# A nanobody against a bacterial DNA repair methyltransferase

The starting design is a nanobody that meets its target, a bacterial methylated-DNA--protein-cysteine methyltransferase, with CDR2, CDR3 and one face of its framework. All structures here are computed, and every effect on binding comes from a calculation rather than a measurement.

Target: MEERPPFEDAVVAVILATRPGDLMTYGEVASEAGYPGAARAVGTMLRKVPDLPWWRIISSTGRLLPHLQQEQAELLRTEGHRIVKGRVRLT

Starting design: QVQLVESGGGLVQAGGSLRLSCAASGIIFSEYSMAWYRQDPGKQRALVARITTSGITVYDDSVKGRFTISRDNAKNTVHLQMNSLKPEDTAVYYCNALNYSYMQSYWGQGTQVTVSS

Structure prediction before any mutation:
Amino acid sequence: MEERPPFEDAVVAVILATRPGDLMTYGEVASEAGYPGAARAVGTMLRKVPDLPWWRIISSTGRLLPHLQQEQAELLRTEGHRIVKGRVRLT
Amino acid sequence: QVQLVESGGGLVQAGGSLRLSCAASGIIFSEYSMAWYRQDPGKQRALVARITTSGITVYDDSVKGRFTISRDNAKNTVHLQMNSLKPEDTAVYYCNALNYSYMQSYWGQGTQVTVSS
């Protein structure tokens, strides 16, 4: 029997609270979830839990995922963001 | 080997309908988010519609209310019902299968949709 750890529940709640047009860094998600410094663990959790809006979570530099760059870019564009040279423009 | 095979494209008059189909093989279909993209000459592929593994849908604003994406996990197919077609909908349409957990993305070869006025 496996219950979801409090960390994963908190991270899932933070990510599901995002709306179209929102962006967060992995570090911001970790801090908002109550676990500052756990940015890498957020990335790991994103790959485990299905159907999270993963495209809204970006690196601190704004760069998109290299292996899914086109896919992430188009999801973000659909939500009103501008993408320039594989990076989200925050203006 | 992963294969995505689109069908159902063609020539249709404005106001008409088409139903695109994409048959997937070589993947565990229920684990993939499925999408339709379009490509205009000289442009990047743009997202038209996506349906997640749980059935959540995302549409580009230009097609909301006219296009419907659906999936049939028993048949390993995704469909795009395209109603009230406009000449602006003319493009090559591509099927995409995406699994974020494994960073996997696969593309079909495309099917032409041409809408005449």

Residues are numbered sequentially along each chain, not by an antibody scheme.

In CDR3, binder L98, Y100 and M103 cover a largely hydrophobic patch around target W54, L65 and L68. Binder S101 hydrogen-bonds to the backbone of target R47, and binder S105 to target E71. In CDR2, T53 and S54 hydrogen-bond to D51 in a target loop. Framework residues Y37, R45, L47 and W107 lie along the helical stretch from target Q70 to L75.

## The binder loops around target W54 and D51

The first step, S33P in CDR1, is strongly disfavored by the calculation. The serine has no steady contact with the target, yet the proline variant cannot be placed reliably, so contacts offer no explanation. The starting design remains the running best.

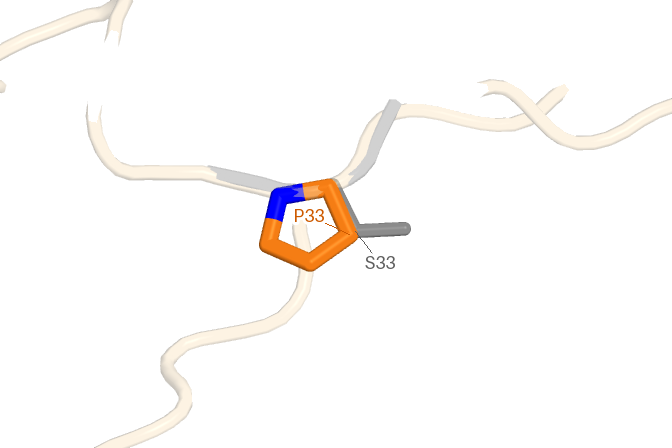
S33P laid onto the earlier pose, with the old side chain gray and the new one orange; target residues, blue in these close-ups, are too distant to be drawn here. The close-ups each come from a single predicted structure, whose polar contacts are dashed; the text counts only contacts that most of the models share.

L98I, in CDR3, is predicted to weaken binding greatly and is dropped. The leucine fits against target W54, L68 and E71, whereas isoleucine leaves the pose uncertain. The two are equal in size and both hydrophobic, but isoleucine branches closer to the backbone, which suggests that shape matters here.

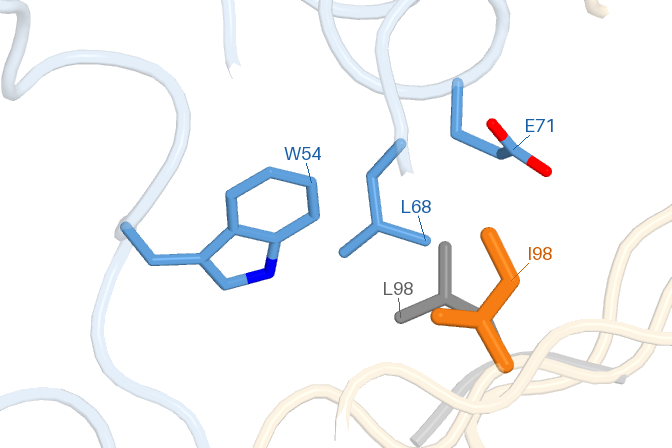
L98I laid onto the earlier pose, beside target W54, L68 and E71.

S54R, in CDR2, is predicted to strengthen binding. The serine hydrogen-bonds to target D51; the arginine keeps the backbone hydrogen bond, lies against the aspartate and forms a salt bridge with it. Pairing a positive side chain with this carboxylate is the likely benefit. The variant becomes the running best.

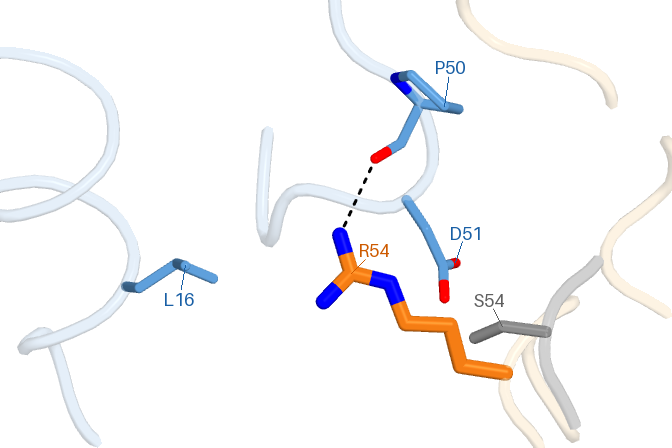
S54R with target L16, P50 and D51.

With R50K, predicted binding is much weaker, and the arginine stays. Binder R50 rests against target L75, while the lysine variant finds no dependable placement. Both are positive, so the position may need arginine's longer reach or its flat guanidinium group.

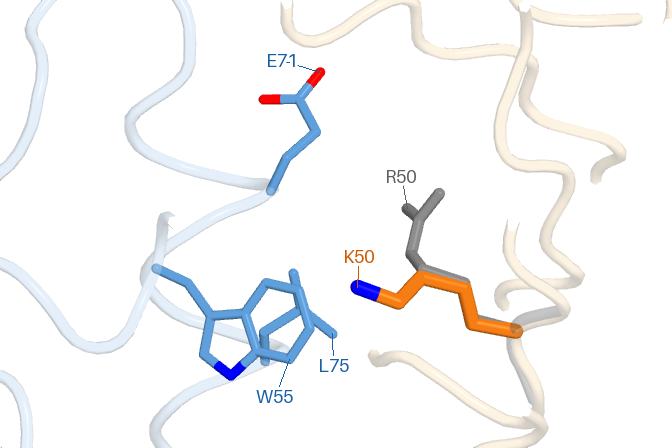
R50K laid onto the earlier pose, near target W55, E71 and L75.

## CDR2, CDR3 and their neighbors

T53Y/Y59F/L98F/Y100F is expected to hurt badly and is not kept. Beforehand, binder T53 hydrogen-bonds to target D51, Y59 grazes target T78, and L98 and Y100 cover the hydrophobic patch. Afterward the pose is unresolved. Rings at 53 and 98 could crowd the interface, but no single mutation can be blamed.

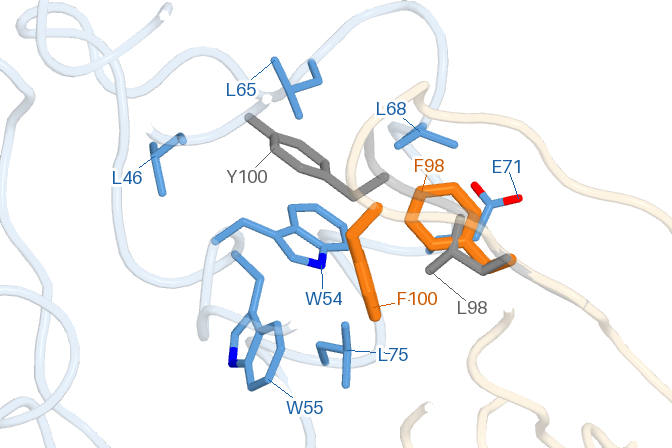
Y100F and L98F laid onto the earlier pose, with target residues including L46, W54, L65 and L68.

The calculation strongly disfavors T52Y/T53V/Y100K/S101Y, which is set aside with no trustworthy pose. Binder T52 only skims target D51, but valine at 53 lacks the hydroxyl that can bond to it. Lysine at 100 brings charge to the hydrophobic patch, and a bulky ring replaces the serine bonded to target R47. Any of these might contribute.

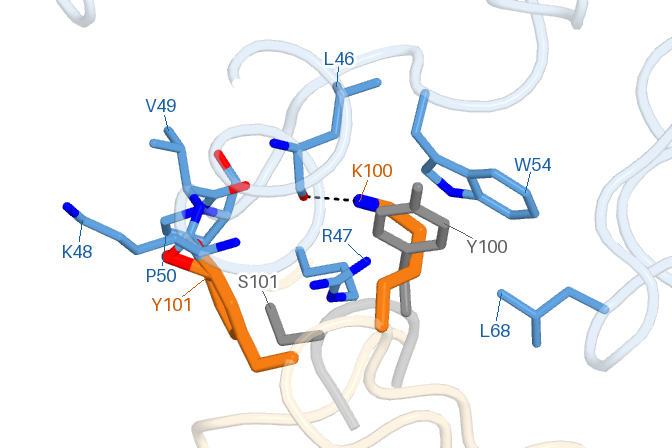
Y100K and S101Y among target residues including L46, R47, W54 and L68.

T52D is favored by the calculation and joins the running best. The threonine's faint contact with target D51 gives way to one negative charge close to another, which would ordinarily be a penalty. Elsewhere, binder W107 gains contact with target E71. Binder R54 might offset the repulsion, but the contacts do not clearly explain the gain.

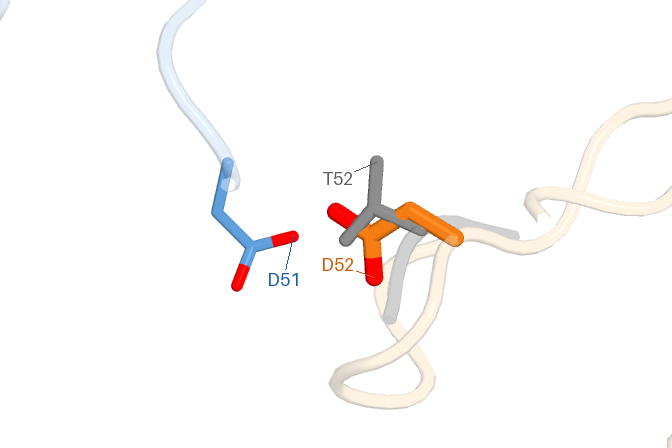
T52D beside target D51.

Predicted binding is far weaker for L98M/M103T/Q104L/S105N, and these CDR3 mutations are discarded. In the running best, L98 and M103 share the surface of target L68, Q104 brushes it, and S105 hydrogen-bonds to target E71. The variant has no settled pose. It may lose both hydrophobic coverage and hydrogen-bond geometry, though these effects cannot be separated.

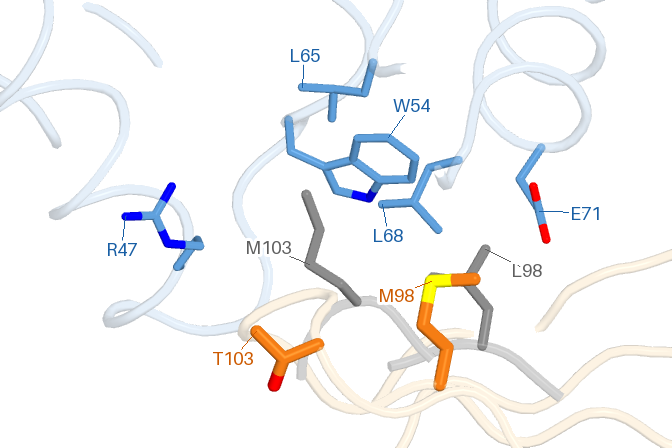
L98M and M103T with target R47, W54, L65, L68 and E71.

S33P/I56V/V58I/Y100F is expected to help, and all four mutations enter the running best. Binder F100 touches the same target residues as the tyrosine, L46, R47, W54, L65 and L68, so the hydroxyl appears dispensable. Where binder V58 grazes target T78, the larger I58 reaches target W55. Binder P33 lightly touches target D51, and position 56 still has no steady contact.

Nearby, binder D52 and T53 settle against target D51, with T53 adding a backbone hydrogen bond. Binder L47 loses a backbone hydrogen bond to target R77, binder R50 leaves target L75, and binder W107 leaves target Q70. No one mutation can take the credit. S33P alone is strongly disfavored in the starting design, so its effect seems to depend on the surrounding sequence.

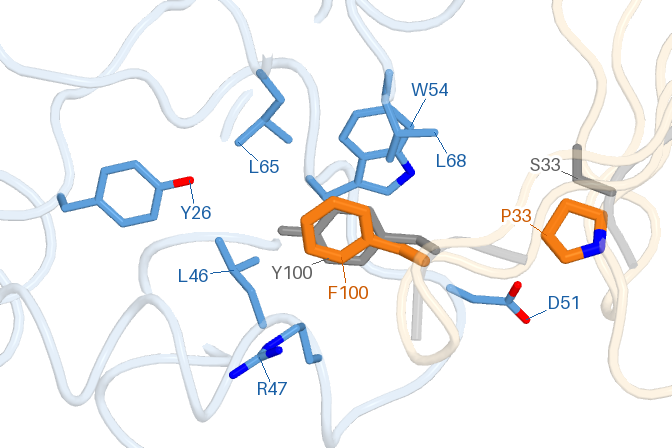
Y100F and S33P with target residues including L46, R47, D51, W54, L65 and L68.

## Opposite target W55, W54 and D51

R50G is predicted to weaken binding sharply, so R50 is retained. In the running best this arginine now lies against target W55. Glycine removes the side chain and frees the backbone, and either change could account for the uncertain pose.

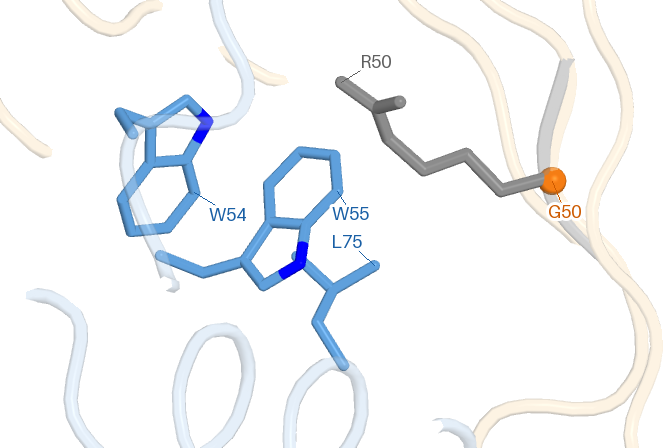
R50G laid onto the earlier pose, near target W54, W55 and L75.

R50K, tried on this newer background, is again heavily disfavored and left behind. The pose shifts, the lysine holds no steady target contact, and binder R45 loses its hydrogen bond to target Q70. Together, the substitutions at 50 suggest that arginine's shape supports the interface in a way that charge alone cannot.

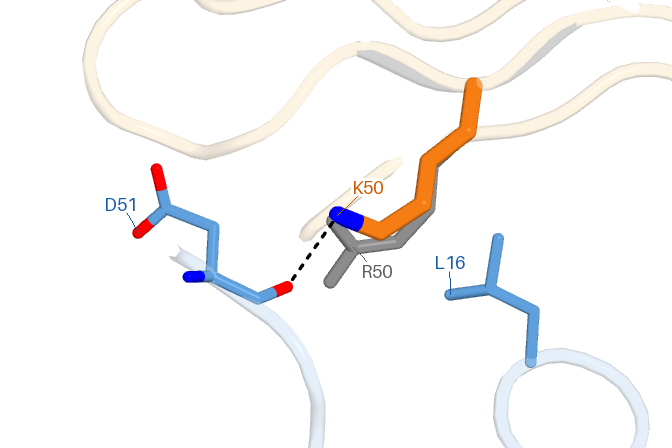
R50K, with the old binder laid onto the new pose and target L16 and D51 drawn.

L98D is expected to hurt severely, and the leucine stays. No reliable pose emerges. Aspartate would put a short, charged group against target W54 and L68 and near the negative E71. Taken with L98I, this points to a site that wants both nonpolar character and a particular shape.

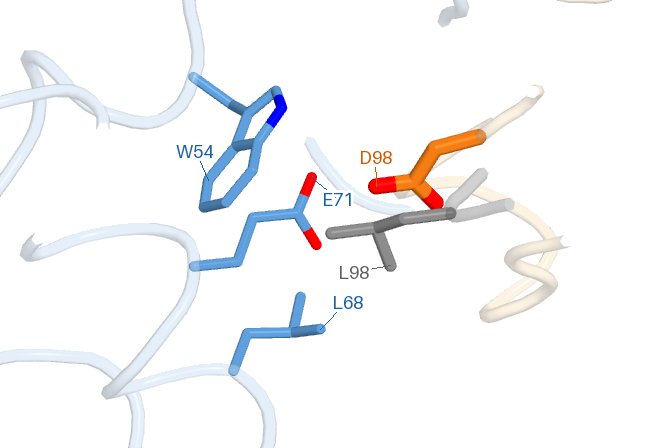
L98D with target W54, L68 and E71.

D52T, which restores the original threonine, makes predicted binding much weaker and is not adopted. The aspartate sits against target D51 despite their like charges; without it, the binder cannot be placed with confidence. Aspartate is thus preferred over threonine in two backgrounds, perhaps through an effect on the shape of CDR2.

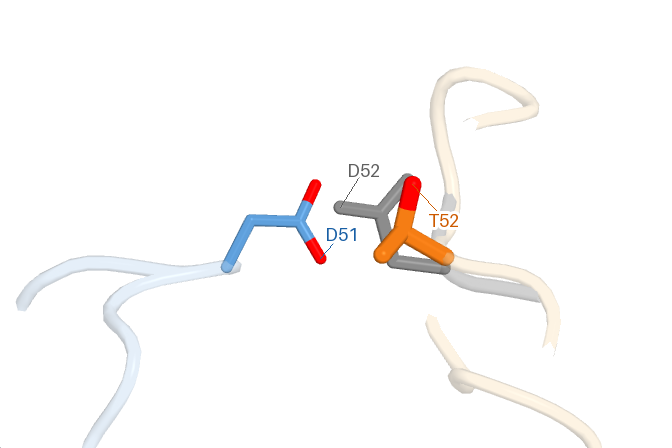
D52T laid onto the earlier pose, beside target D51.

## Across the D51 loop and the CDR3 face

R54N/Y59H/F100Y/S101N is strongly disfavored, leaving the running best unchanged and the variant's pose in doubt. Asparagine at 54 cannot form the salt bridge with target D51, a plausible cost. However, the step also alters the ring on the hydrophobic patch, the serine bonded to target R47, and binder Y59, which has no steady contact.

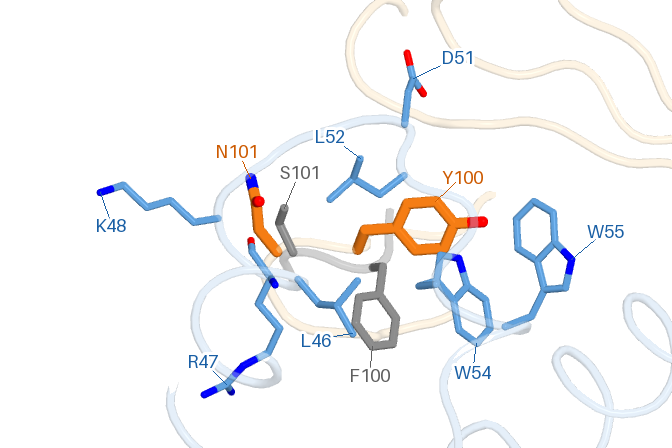
F100Y and S101N laid onto the earlier pose, with target residues including L46, R47, D51 and W54.

With P33L, predicted binding is far weaker, and the proline is kept. A light touch on target D51 is exchanged for one on target W55. Binder D52 pulls away from target D51, and binder R45 loses its hydrogen bond to target Q70. Binder R50 regains target L75 but approaches the positive target R56. The damage therefore looks indirect, arising from rearranged neighbors.

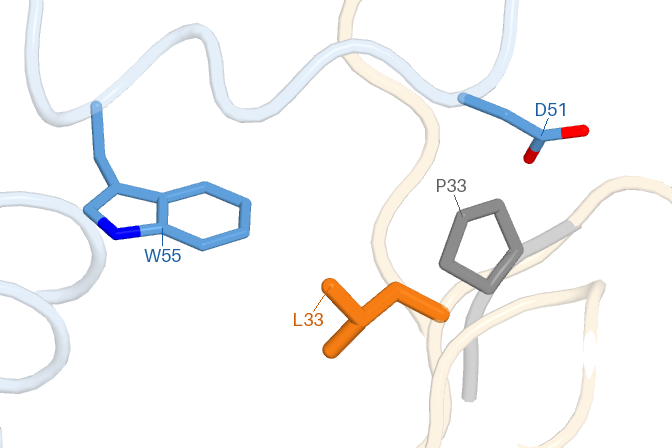
P33L with target D51 and W55.

S105F is predicted to weaken binding substantially and is dropped. The serine hydrogen-bonds to target E71, while phenylalanine has no donor in its side chain and makes no steady contact. Binder W107 also loses target E71, and the bond from binder R45 to target Q70 disappears. A small polar residue seems to suit this spot better than a bulky ring.

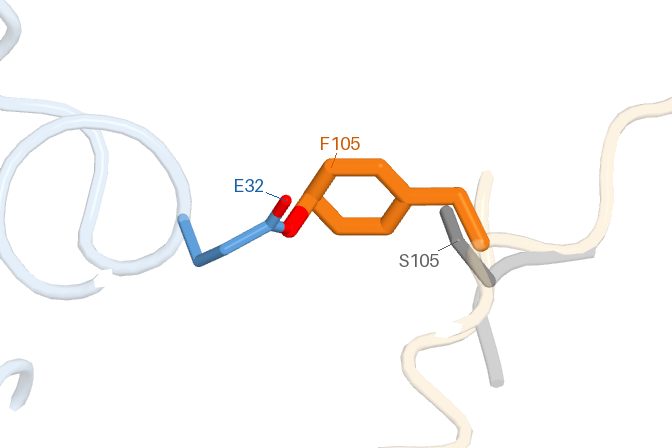
S105F, with the old binder laid onto the new pose and target E32 drawn.

The calculation heavily disfavors D52R/L98I/F100G/M103F, which gives no credible pose and is not carried forward. Arginine at 52 might seem a natural partner for target D51, but its own effect is hidden here. The step also reshapes position 98, strips the ring from 100, and replaces the flexible methionine lying against target R47, H67 and L68.

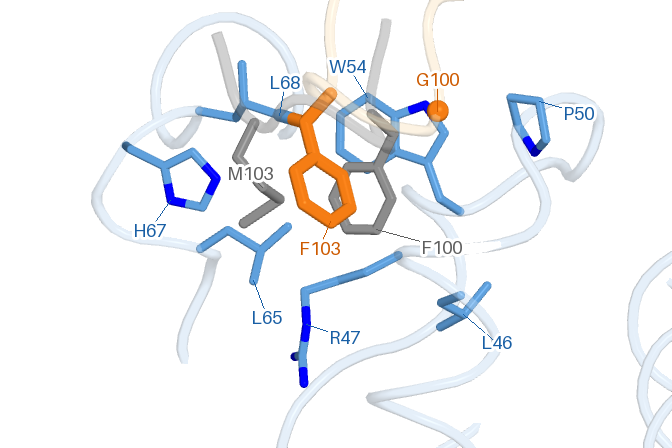
F100G and M103F with target residues including R47, W54, L65, H67 and L68.

## What this target wants from a binder

The best design overall carries S33P/T52D/S54R/I56V/V58I/Y100F. Its predicted binding is much stronger than that of the starting design, and its interface is modelled with confidence.

Final design: QVQLVESGGGLVQAGGSLRLSCAASGIIFSEYPMAWYRQDPGKQRALVARIDTRGVTIYDDSVKGRFTISRDNAKNTVHLQMNSLKPEDTAVYYCNALNFSYMQSYWGQGTQVTVSS

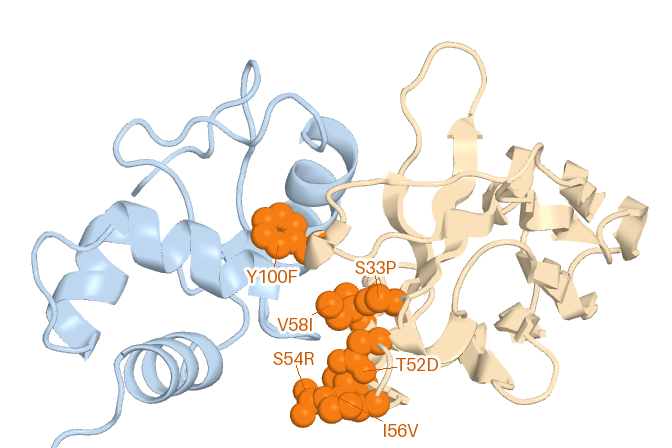
The final complex, with the target pale blue, the binder pale orange and the side chains that differ from the start shown as orange spheres.

The predictions favor hydrophobic coverage of target W54, L65 and L68, supplied by leucine at binder 98, an aromatic ring at 100 and methionine at 103. The evidence is firmest for L98, since the other two change only in combinations. Alongside them, serines at binder 101 and 105 provide hydrogen bonds to the backbone of target R47 and to target E71.

At target D51, the predictions favor arginine at binder 54 for a salt bridge and, less intuitively, aspartate at 52, with binder T53 supplying hydrogen bonds. Target W55 is met by binder R50 and I58, although the isoleucine's contribution is never isolated. The unmutated framework residues Y37, R45, L47 and W107 complete the interface along target Q70 to T78.

The changes to avoid, by these calculations, are isoleucine or aspartate at binder 98, lysine or glycine at 50, phenylalanine at 105 and a return to threonine at 52. Position 33 needs to be judged in context: proline is disfavored alone in the starting design, yet clearly preferred over leucine in the final one.